A lone histidine sat on an exposed β-strand at the heart of the binding site on ferrous iron transport protein A, from Bacillota. A helix bearing leucines ran alongside the strand, and a second helix began just past its end. The binder was a 91-residue minibinder. All structures and binding effects described here were computed, and none was measured.

Target sequence: MPLYDREQKSLCQIESLPQVSLLKSLGLRQGAVVSVLSKQPLGGPIVIKIGNRHIAIAKDLADQIEVREMN

Starting binder: MSDEEVKRIAERVIEIAERAIREGKSEEETDRYVSSEVKRRYGKLLSKDDFYKLAYYLSKAGFPVAVVMPDEDENNPEIKLDVKRLYERLQ

Backbone model:
Amino acid sequence: MPLYDREQKSLCQIESLPQVSLLKSLGLRQGAVVSVLSKQPLGGPIVIKIGNRHIAIAKDLADQIEVREMN
Amino acid sequence: MSDEEVKRIAERVIEIAERAIREGKSEEETDRYVSSEVKRRYGKLLSKDDFYKLAYYLSKAGFPVAVVMPDEDENNPEIKLDVKRLYERLQ
């Protein structure tokens, strides 16, 4: 399921993502665990937490990241 | 900041990136240069929500981005661009 479609407070594990250096540099890789903090309205970015960082990811990128819910 | 003002900033960021590419900067150099310029010009002017709006307008213009905020320290947001997509469009 796309990361962008996850609800707030979801804990997710990344199953697949595009092979772009941007996402890799942020620590987003297969198997990484993220939690969803919020989603901005009107197609705005989704905010996640990975490790100790908050990252707002644009919808177009988040739609390409496949996750599984861990709870 | 108003949506109109943030949209104009997004257009300026695209211009900065395009100029850097035309000047021959590599993808990595362009990403660093643009991130540095956005921080220099706008880092103290834009709120967290403004940076989220900026990311939205950049994405709609075809430049997927991420805004990074270490931990709960929101004083130093950074924008990271997928500059490879921009290079492909300018070819």

In the starting model, the binder's first strand paired with the target's, its Val65, Val67 and Met69 making backbone hydrogen bonds to target Ala58, Ala56 and His54, respectively. From the binder's third helix, Tyr52 lay against target Gln40, Pro45, Val47 and Ala56, and Tyr56 covered target Gly43.

## Round 1: S59R

When S59R was introduced, the predicted complex was weaker. Ser59, on the binder's third helix, had hydrogen-bonded to target Asp60. The arginine variant could not be placed reliably on the target, perhaps because so long a side chain did not fit there.

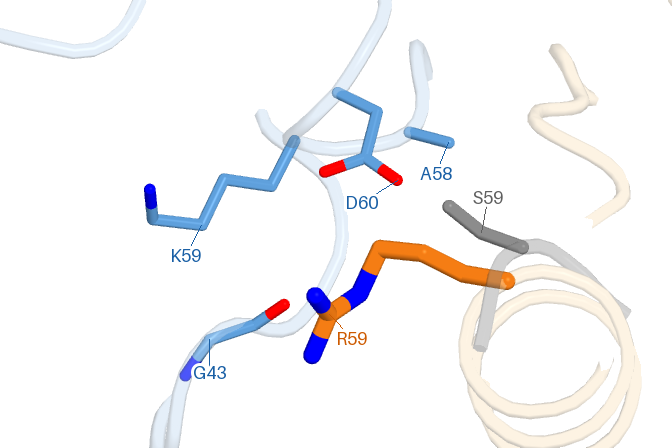
S59R beside target Gly43, Ala58, Lys59 and Asp60, with the old side chain gray, the new one orange and target residues blue. These views use one predicted model apiece and draw its polar contacts as dashes; some don't hold up in repeat predictions, and the text doesn't count them.

## Round 2: D71G

The D71G variant's affinity was estimated to be close to that of the current lead, still the starting design. Asp71, in a binder loop, had rested against target Asn52, whereas glycine made a backbone hydrogen bond to it. The exchange appeared roughly even and was not kept.

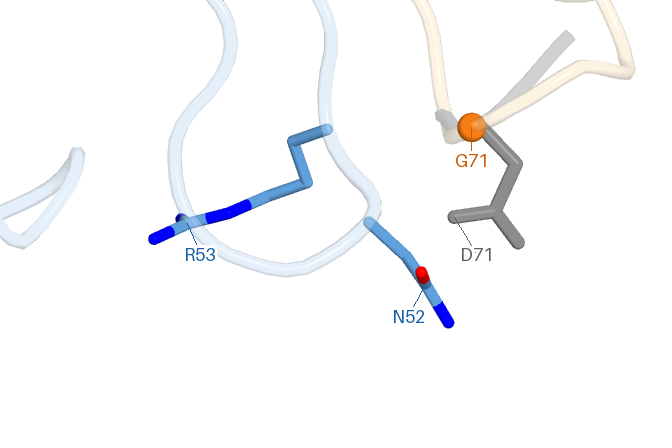
D71G with target Asn52 and Arg53.

## Round 3: A66S

In terms of predicted binding, A66S made the binder inferior to the current lead. Ala66, on the binder's first strand, had grazed target Leu22, Leu26, Ile55 and Ala56, and serine gave no dependable binding mode. A hydroxyl in these nonpolar surroundings would probably lose its water without finding a new partner.

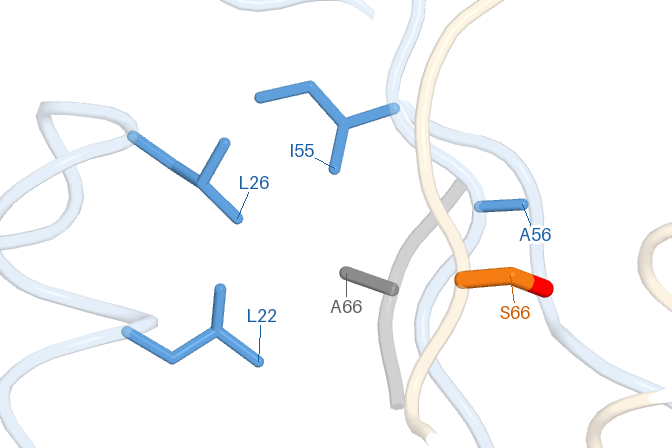
A66S among target Leu22, Leu26, Ile55 and Ala56.

## Round 4: A55P/Y56Q/V67L/L81A

Relative to the current lead, A55P/Y56Q/V67L/L81A was predicted to bind worse. Binder Tyr56 had covered target Gly43, binder Val67 had paired with target Ala56, and binder Leu81 had brushed target Leu22, while Ala55 had no consistent partner. The variant's placement was uncertain. Proline may have distorted the third helix, but no change was tested separately.

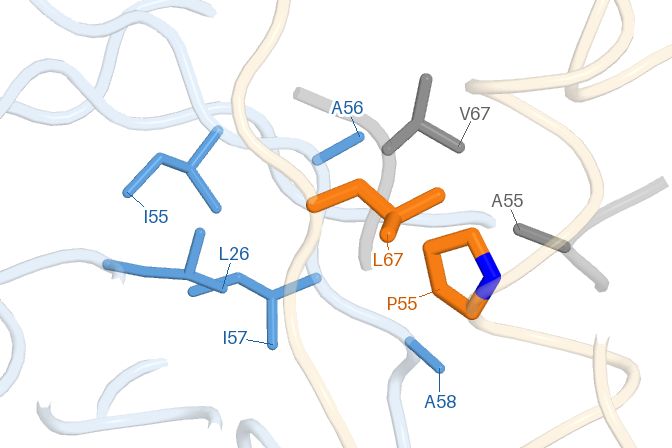
V67L and A55P with target Leu26 and Ile55 through Ala58.

## Round 5: S59D

With S59D applied to the binder, computed binding went up sharply. Serine had hydrogen-bonded only to target Asp60. Aspartate settled against target Ala58 and Asp60 and hydrogen-bonded to the backbone of target Lys59 and Asp60.

Those last residues begin a helix, where free backbone NH groups suit a short, negatively charged side chain. This capping probably outweighed repulsion from the nearby carboxylate of target Asp60. The S59D variant became the current lead.

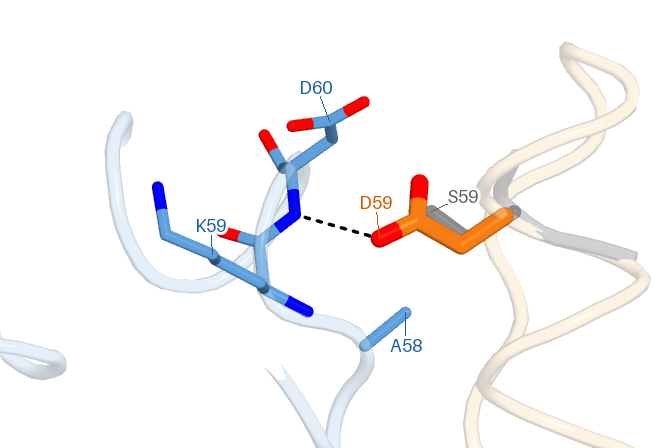
S59D with target Ala58, Lys59 and Asp60.

## Round 6: D59E/P64V/V65I/A66I

When D59E/P64V/V65I/A66I was introduced, the modelled complex was much weaker. Binder Glu59 reached target Gly44 and Pro45, keeping the bond to the backbone of target Lys59 but losing that to Asp60. Binder Val64 touched target Leu61 but no longer Asp60, and binder Ile65 lost the backbone pairing with target Ala58.

Binder Ile66 did press against target Leu22, Leu26 and Ile55 and bond to the Ala56 backbone. However, binder Tyr52 left target Gln40, Pro45 and Ala56 for a hydrogen bond to His54. The interface seemed to have shifted, with the new contacts a poor substitute for the old.

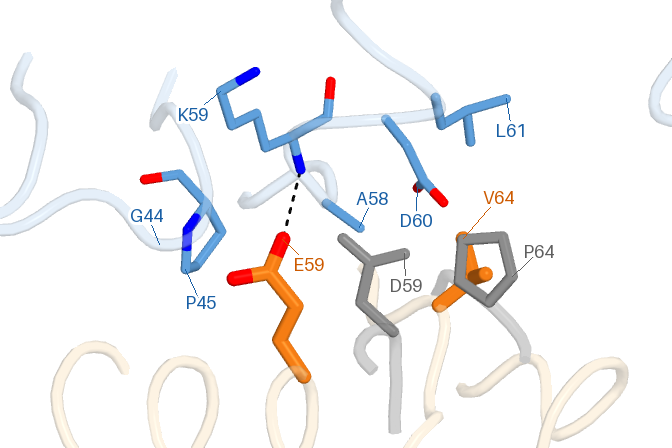
D59E and P64V with target Gly44, Pro45 and Ala58 through Leu61.

## Round 7: E72G

The E72G variant's affinity was estimated to be lower than that of the current lead. Glu72, in a binder loop, had made no lasting contact. Glycine and its neighbour Asp71 both gained backbone hydrogen bonds to target Asn52, and binder Val67 closed against target Ala56. These gains did not explain the decline.

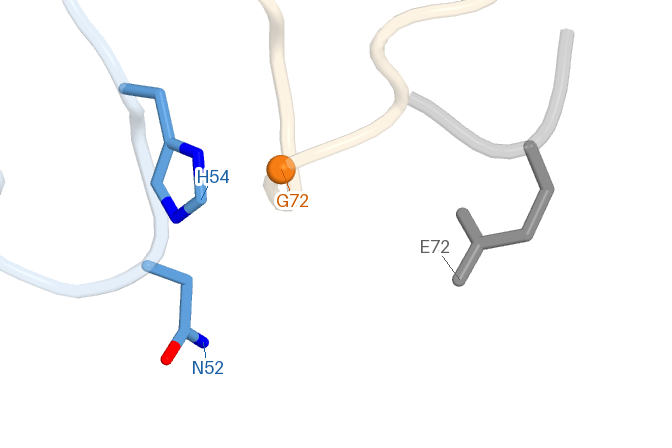
E72G near target Asn52 and His54, with the old binder laid onto the new pose.

## Round 8: Y56W/D59Y/A66L/M69H

For binding the target, Y56W/D59Y/A66L/M69H was expected to be far inferior to the current lead. No trustworthy pose emerged. The changes removed the binder's capping aspartate, enlarged the side chains facing target Gly43 and the leucines, and replaced the methionine paired with target His54. Lost capping and crowding were both plausible causes.

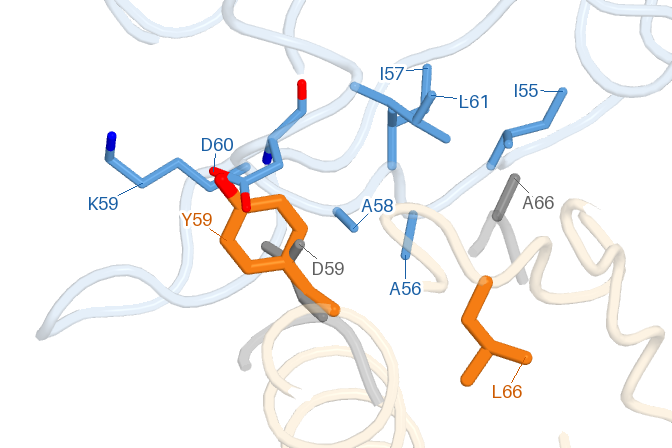
D59Y and A66L laid onto the earlier design's pose, with target Ile55 through Leu61.

## Round 9: M69F

Relative to the current lead, M69F was predicted to bind about the same. On the binder's first strand, phenylalanine kept methionine's backbone bond to target His54 and also leaned against that residue. Aromatic rings often pair well with histidine, but this contact brought no evident benefit alone, and the lead stayed unchanged.

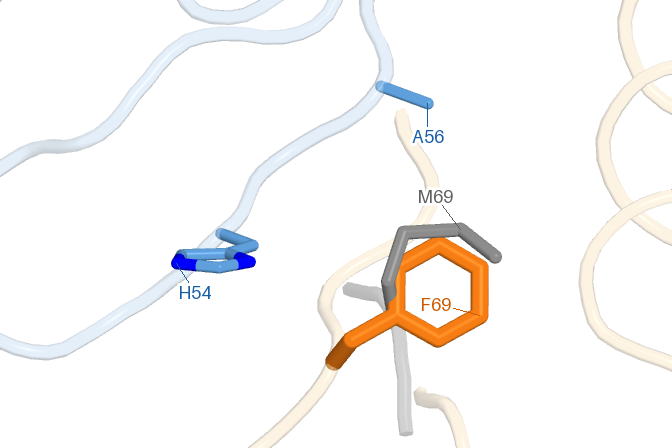
M69F with target His54 and Ala56.

## Round 10: A55G

With A55G applied, computed binding went down steeply. Binder Ala55 had only skimmed target Pro45 and Ala58, yet the glycine variant found no convincing placement. Glycine's flexibility may have loosened the third helix, which presents the binder's Tyr52, Tyr56 and Asp59.

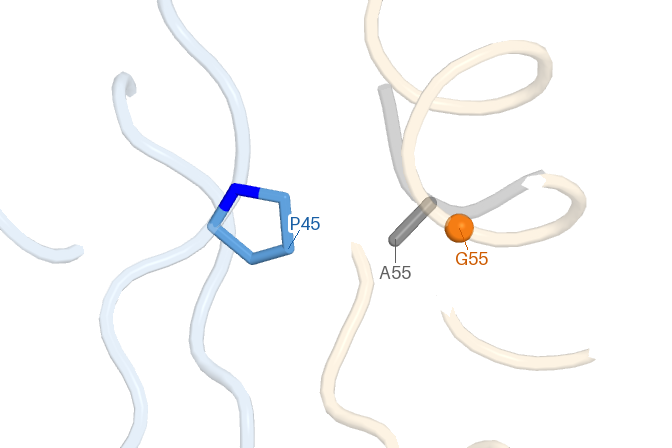
A55G with target Pro45.

## Round 11: V67A

When V67A was introduced, the predicted complex was far weaker. The backbone bond to target Ala56 survived, and new contacts even appeared: binder Tyr56 with target Gly44, binder Lys80 with target Leu26, and a salt bridge from binder Arg85 to target Asp60. The contacts did not account for the loss. Valine favors strands more than alanine does and may have held the binder's pairing edge in shape.

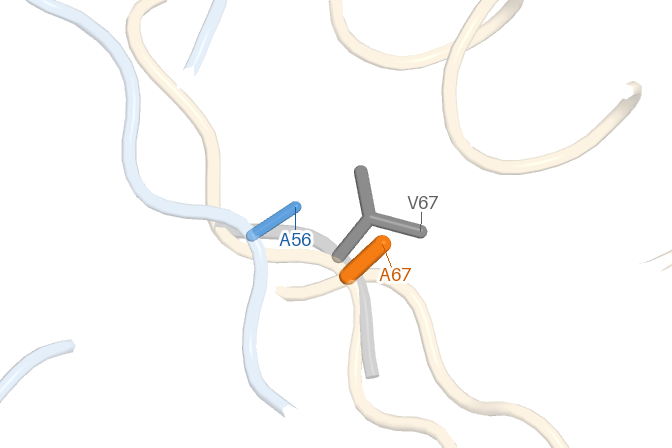
V67A with target Ala56.

## Round 12: Y52N/D59E/P64F/L81W

The affinity of Y52N/D59E/P64F/L81W was estimated to be far below that of the current lead. Its pose was unresolved. The binder lost the Tyr52 ring that had lain on target Pro45 and Val47, its capping side chain grew longer, and large aromatics replaced residues near target Leu61 and Leu22. Any of these could have contributed.

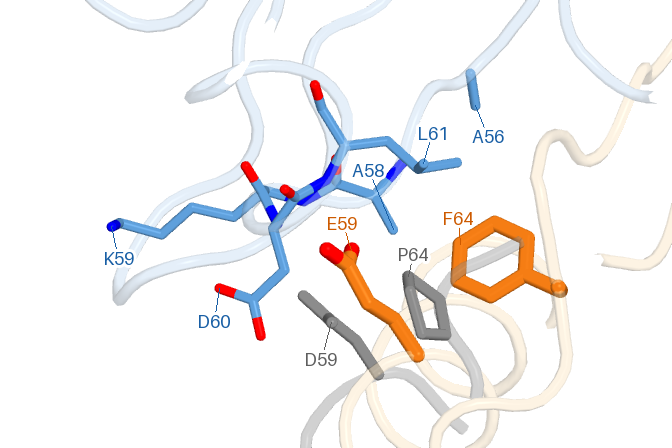
D59E and P64F laid onto the earlier design's pose, with target Ala56 and Ala58 through Leu61.

## Round 13: L81K

In terms of modelled binding, L81K left the binder far inferior to the current lead. Leu81, on the binder's second strand, had made only glancing contact with target Leu22, but lysine yielded no reliable complex. So light a contact hardly explained the drop, and the leucine may instead have supported the binder's own fold.

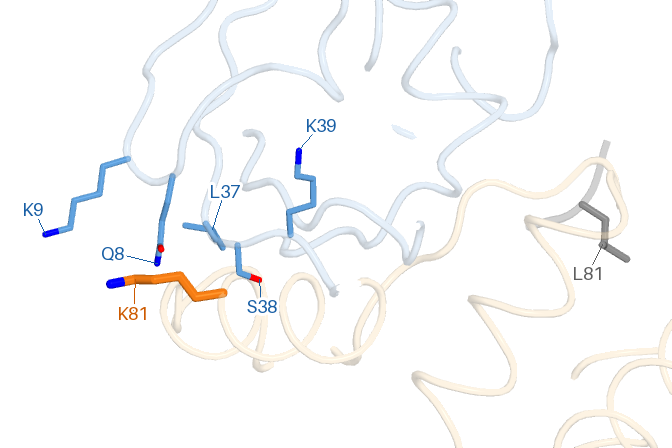
L81K laid onto the earlier design's pose, with target Gln8, Lys9, Leu37, Ser38 and Lys39.

## Round 14: M69F/E72G/I79L/K80L

Relative to the current lead, M69F/E72G/I79L/K80L was predicted to bind far better. On the binder's second strand, Lys80 had touched target Leu22, whereas Leu80 covered both Leu22 and Leu26. Position 79 had no steady contact before or after. Binder Phe69 lay against target His54, and binder Asp71 and Gly72 made backbone bonds to target Asn52. Binder Asp82 reached target Val20, while binder Pro64 parted from target Asp60.

Alone, M69F had been neutral and E72G unfavorable, so the gain presumably required the new leucines or the combination. Matching nonpolar Leu80 to the target's leucines was a reasonable explanation, though it was not isolated. All four changes joined S59D in the current lead.

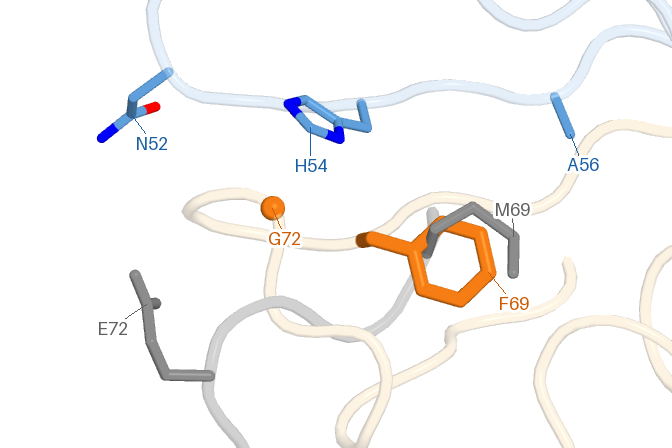
M69F and E72G with target Asn52, His54 and Ala56.

## Round 15: D49G/Y52L/A66E/F69A

With D49G/Y52L/A66E/F69A applied, expected binding fell greatly. The variant had no well-defined pose. Binder Asp49 had only brushed target Gln40, but binder Tyr52 and Phe69 had laid rings against target Pro45 and His54, respectively. Losing those rings, adding a helical glycine or pointing glutamate at the target's leucines could each have hurt.

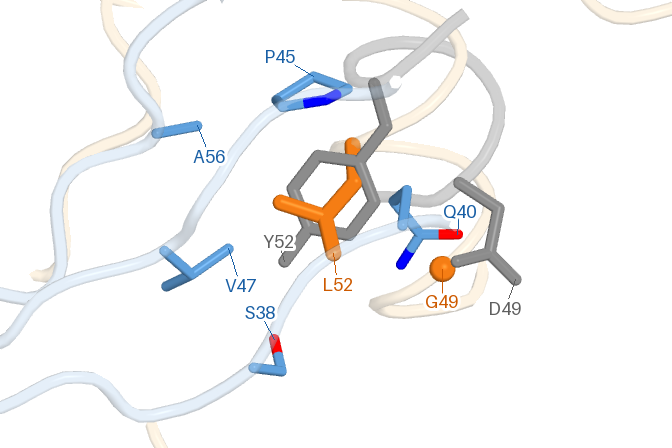
Y52L and D49G with target Ser38, Gln40, Pro45, Val47 and Ala56.

## Round 16: D59Q/F69M/D71Y/L80P

When D59Q/F69M/D71Y/L80P was introduced, the computed complex was much weaker. Its geometry was too uncertain to assign contacts. The binder gave up its charged helix cap, the ring against target His54, an aspartate bonded to target Asn52, and the leucine over target Leu22 and Leu26. Proline may also have disrupted its second strand, but the effects could not be separated.

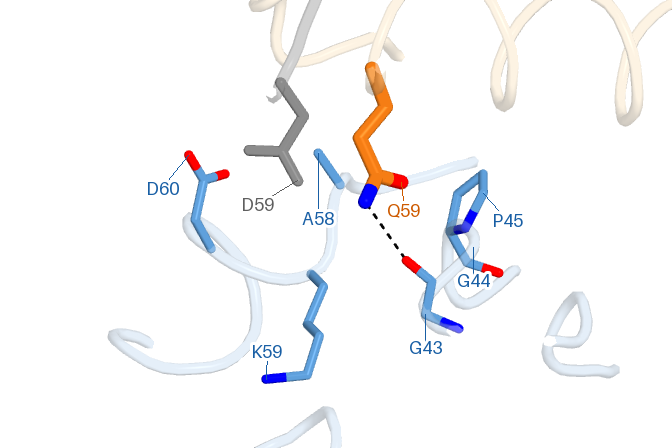
D59Q with target Gly43, Gly44, Pro45, Ala58, Lys59 and Asp60.

## The final design

The best design came from round 14. It carried S59D/M69F/E72G/I79L/K80L and was predicted to bind far better than the start, with a confidently modelled interface.

Final binder: MSDEEVKRIAERVIEIAERAIREGKSEEETDRYVSSEVKRRYGKLLSKDDFYKLAYYLDKAGFPVAVVFPDGDENNPELLLDVKRLYERLQ

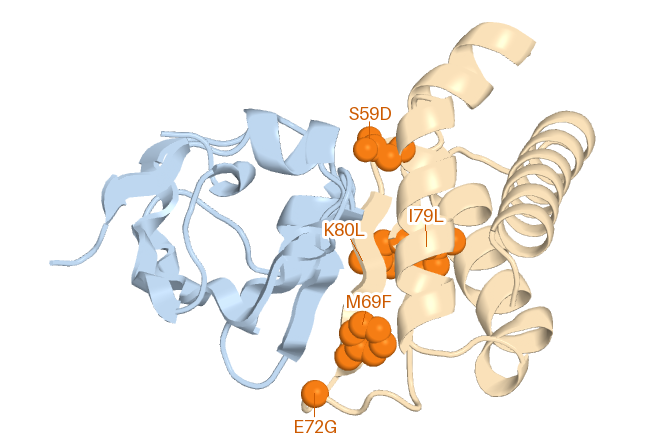
The whole final complex, with the target pale blue, the binder pale orange and side chains that differ from the start as orange spheres.

The predictions favored a binder that paired its backbone with target Ala58, Ala56 and His54 through positions 65, 67 and 69, with valine much preferred to alanine at 67. The clearest single gain was aspartate at binder position 59, apparently capping the helix at target Lys59 and Asp60. Every variant with a longer residue there fared worse, although only arginine was tested alone.

On either side of the strand, the favored design placed aromatic Tyr52 on target Pro45 and Val47, and nonpolar Leu80 on target Leu22 and Leu26, though neither position was varied by itself. Binder Phe69 against target His54 and binder Gly72 beside target Asn52 were favored only in combination with the new leucines.

The predictions argued for keeping binder position 66 small and nonpolar, and for avoiding glycine at 55, lysine at 81, and probably proline within the third helix or second strand. Even residues with little target contact appeared to matter, most likely by holding the binding surface in shape.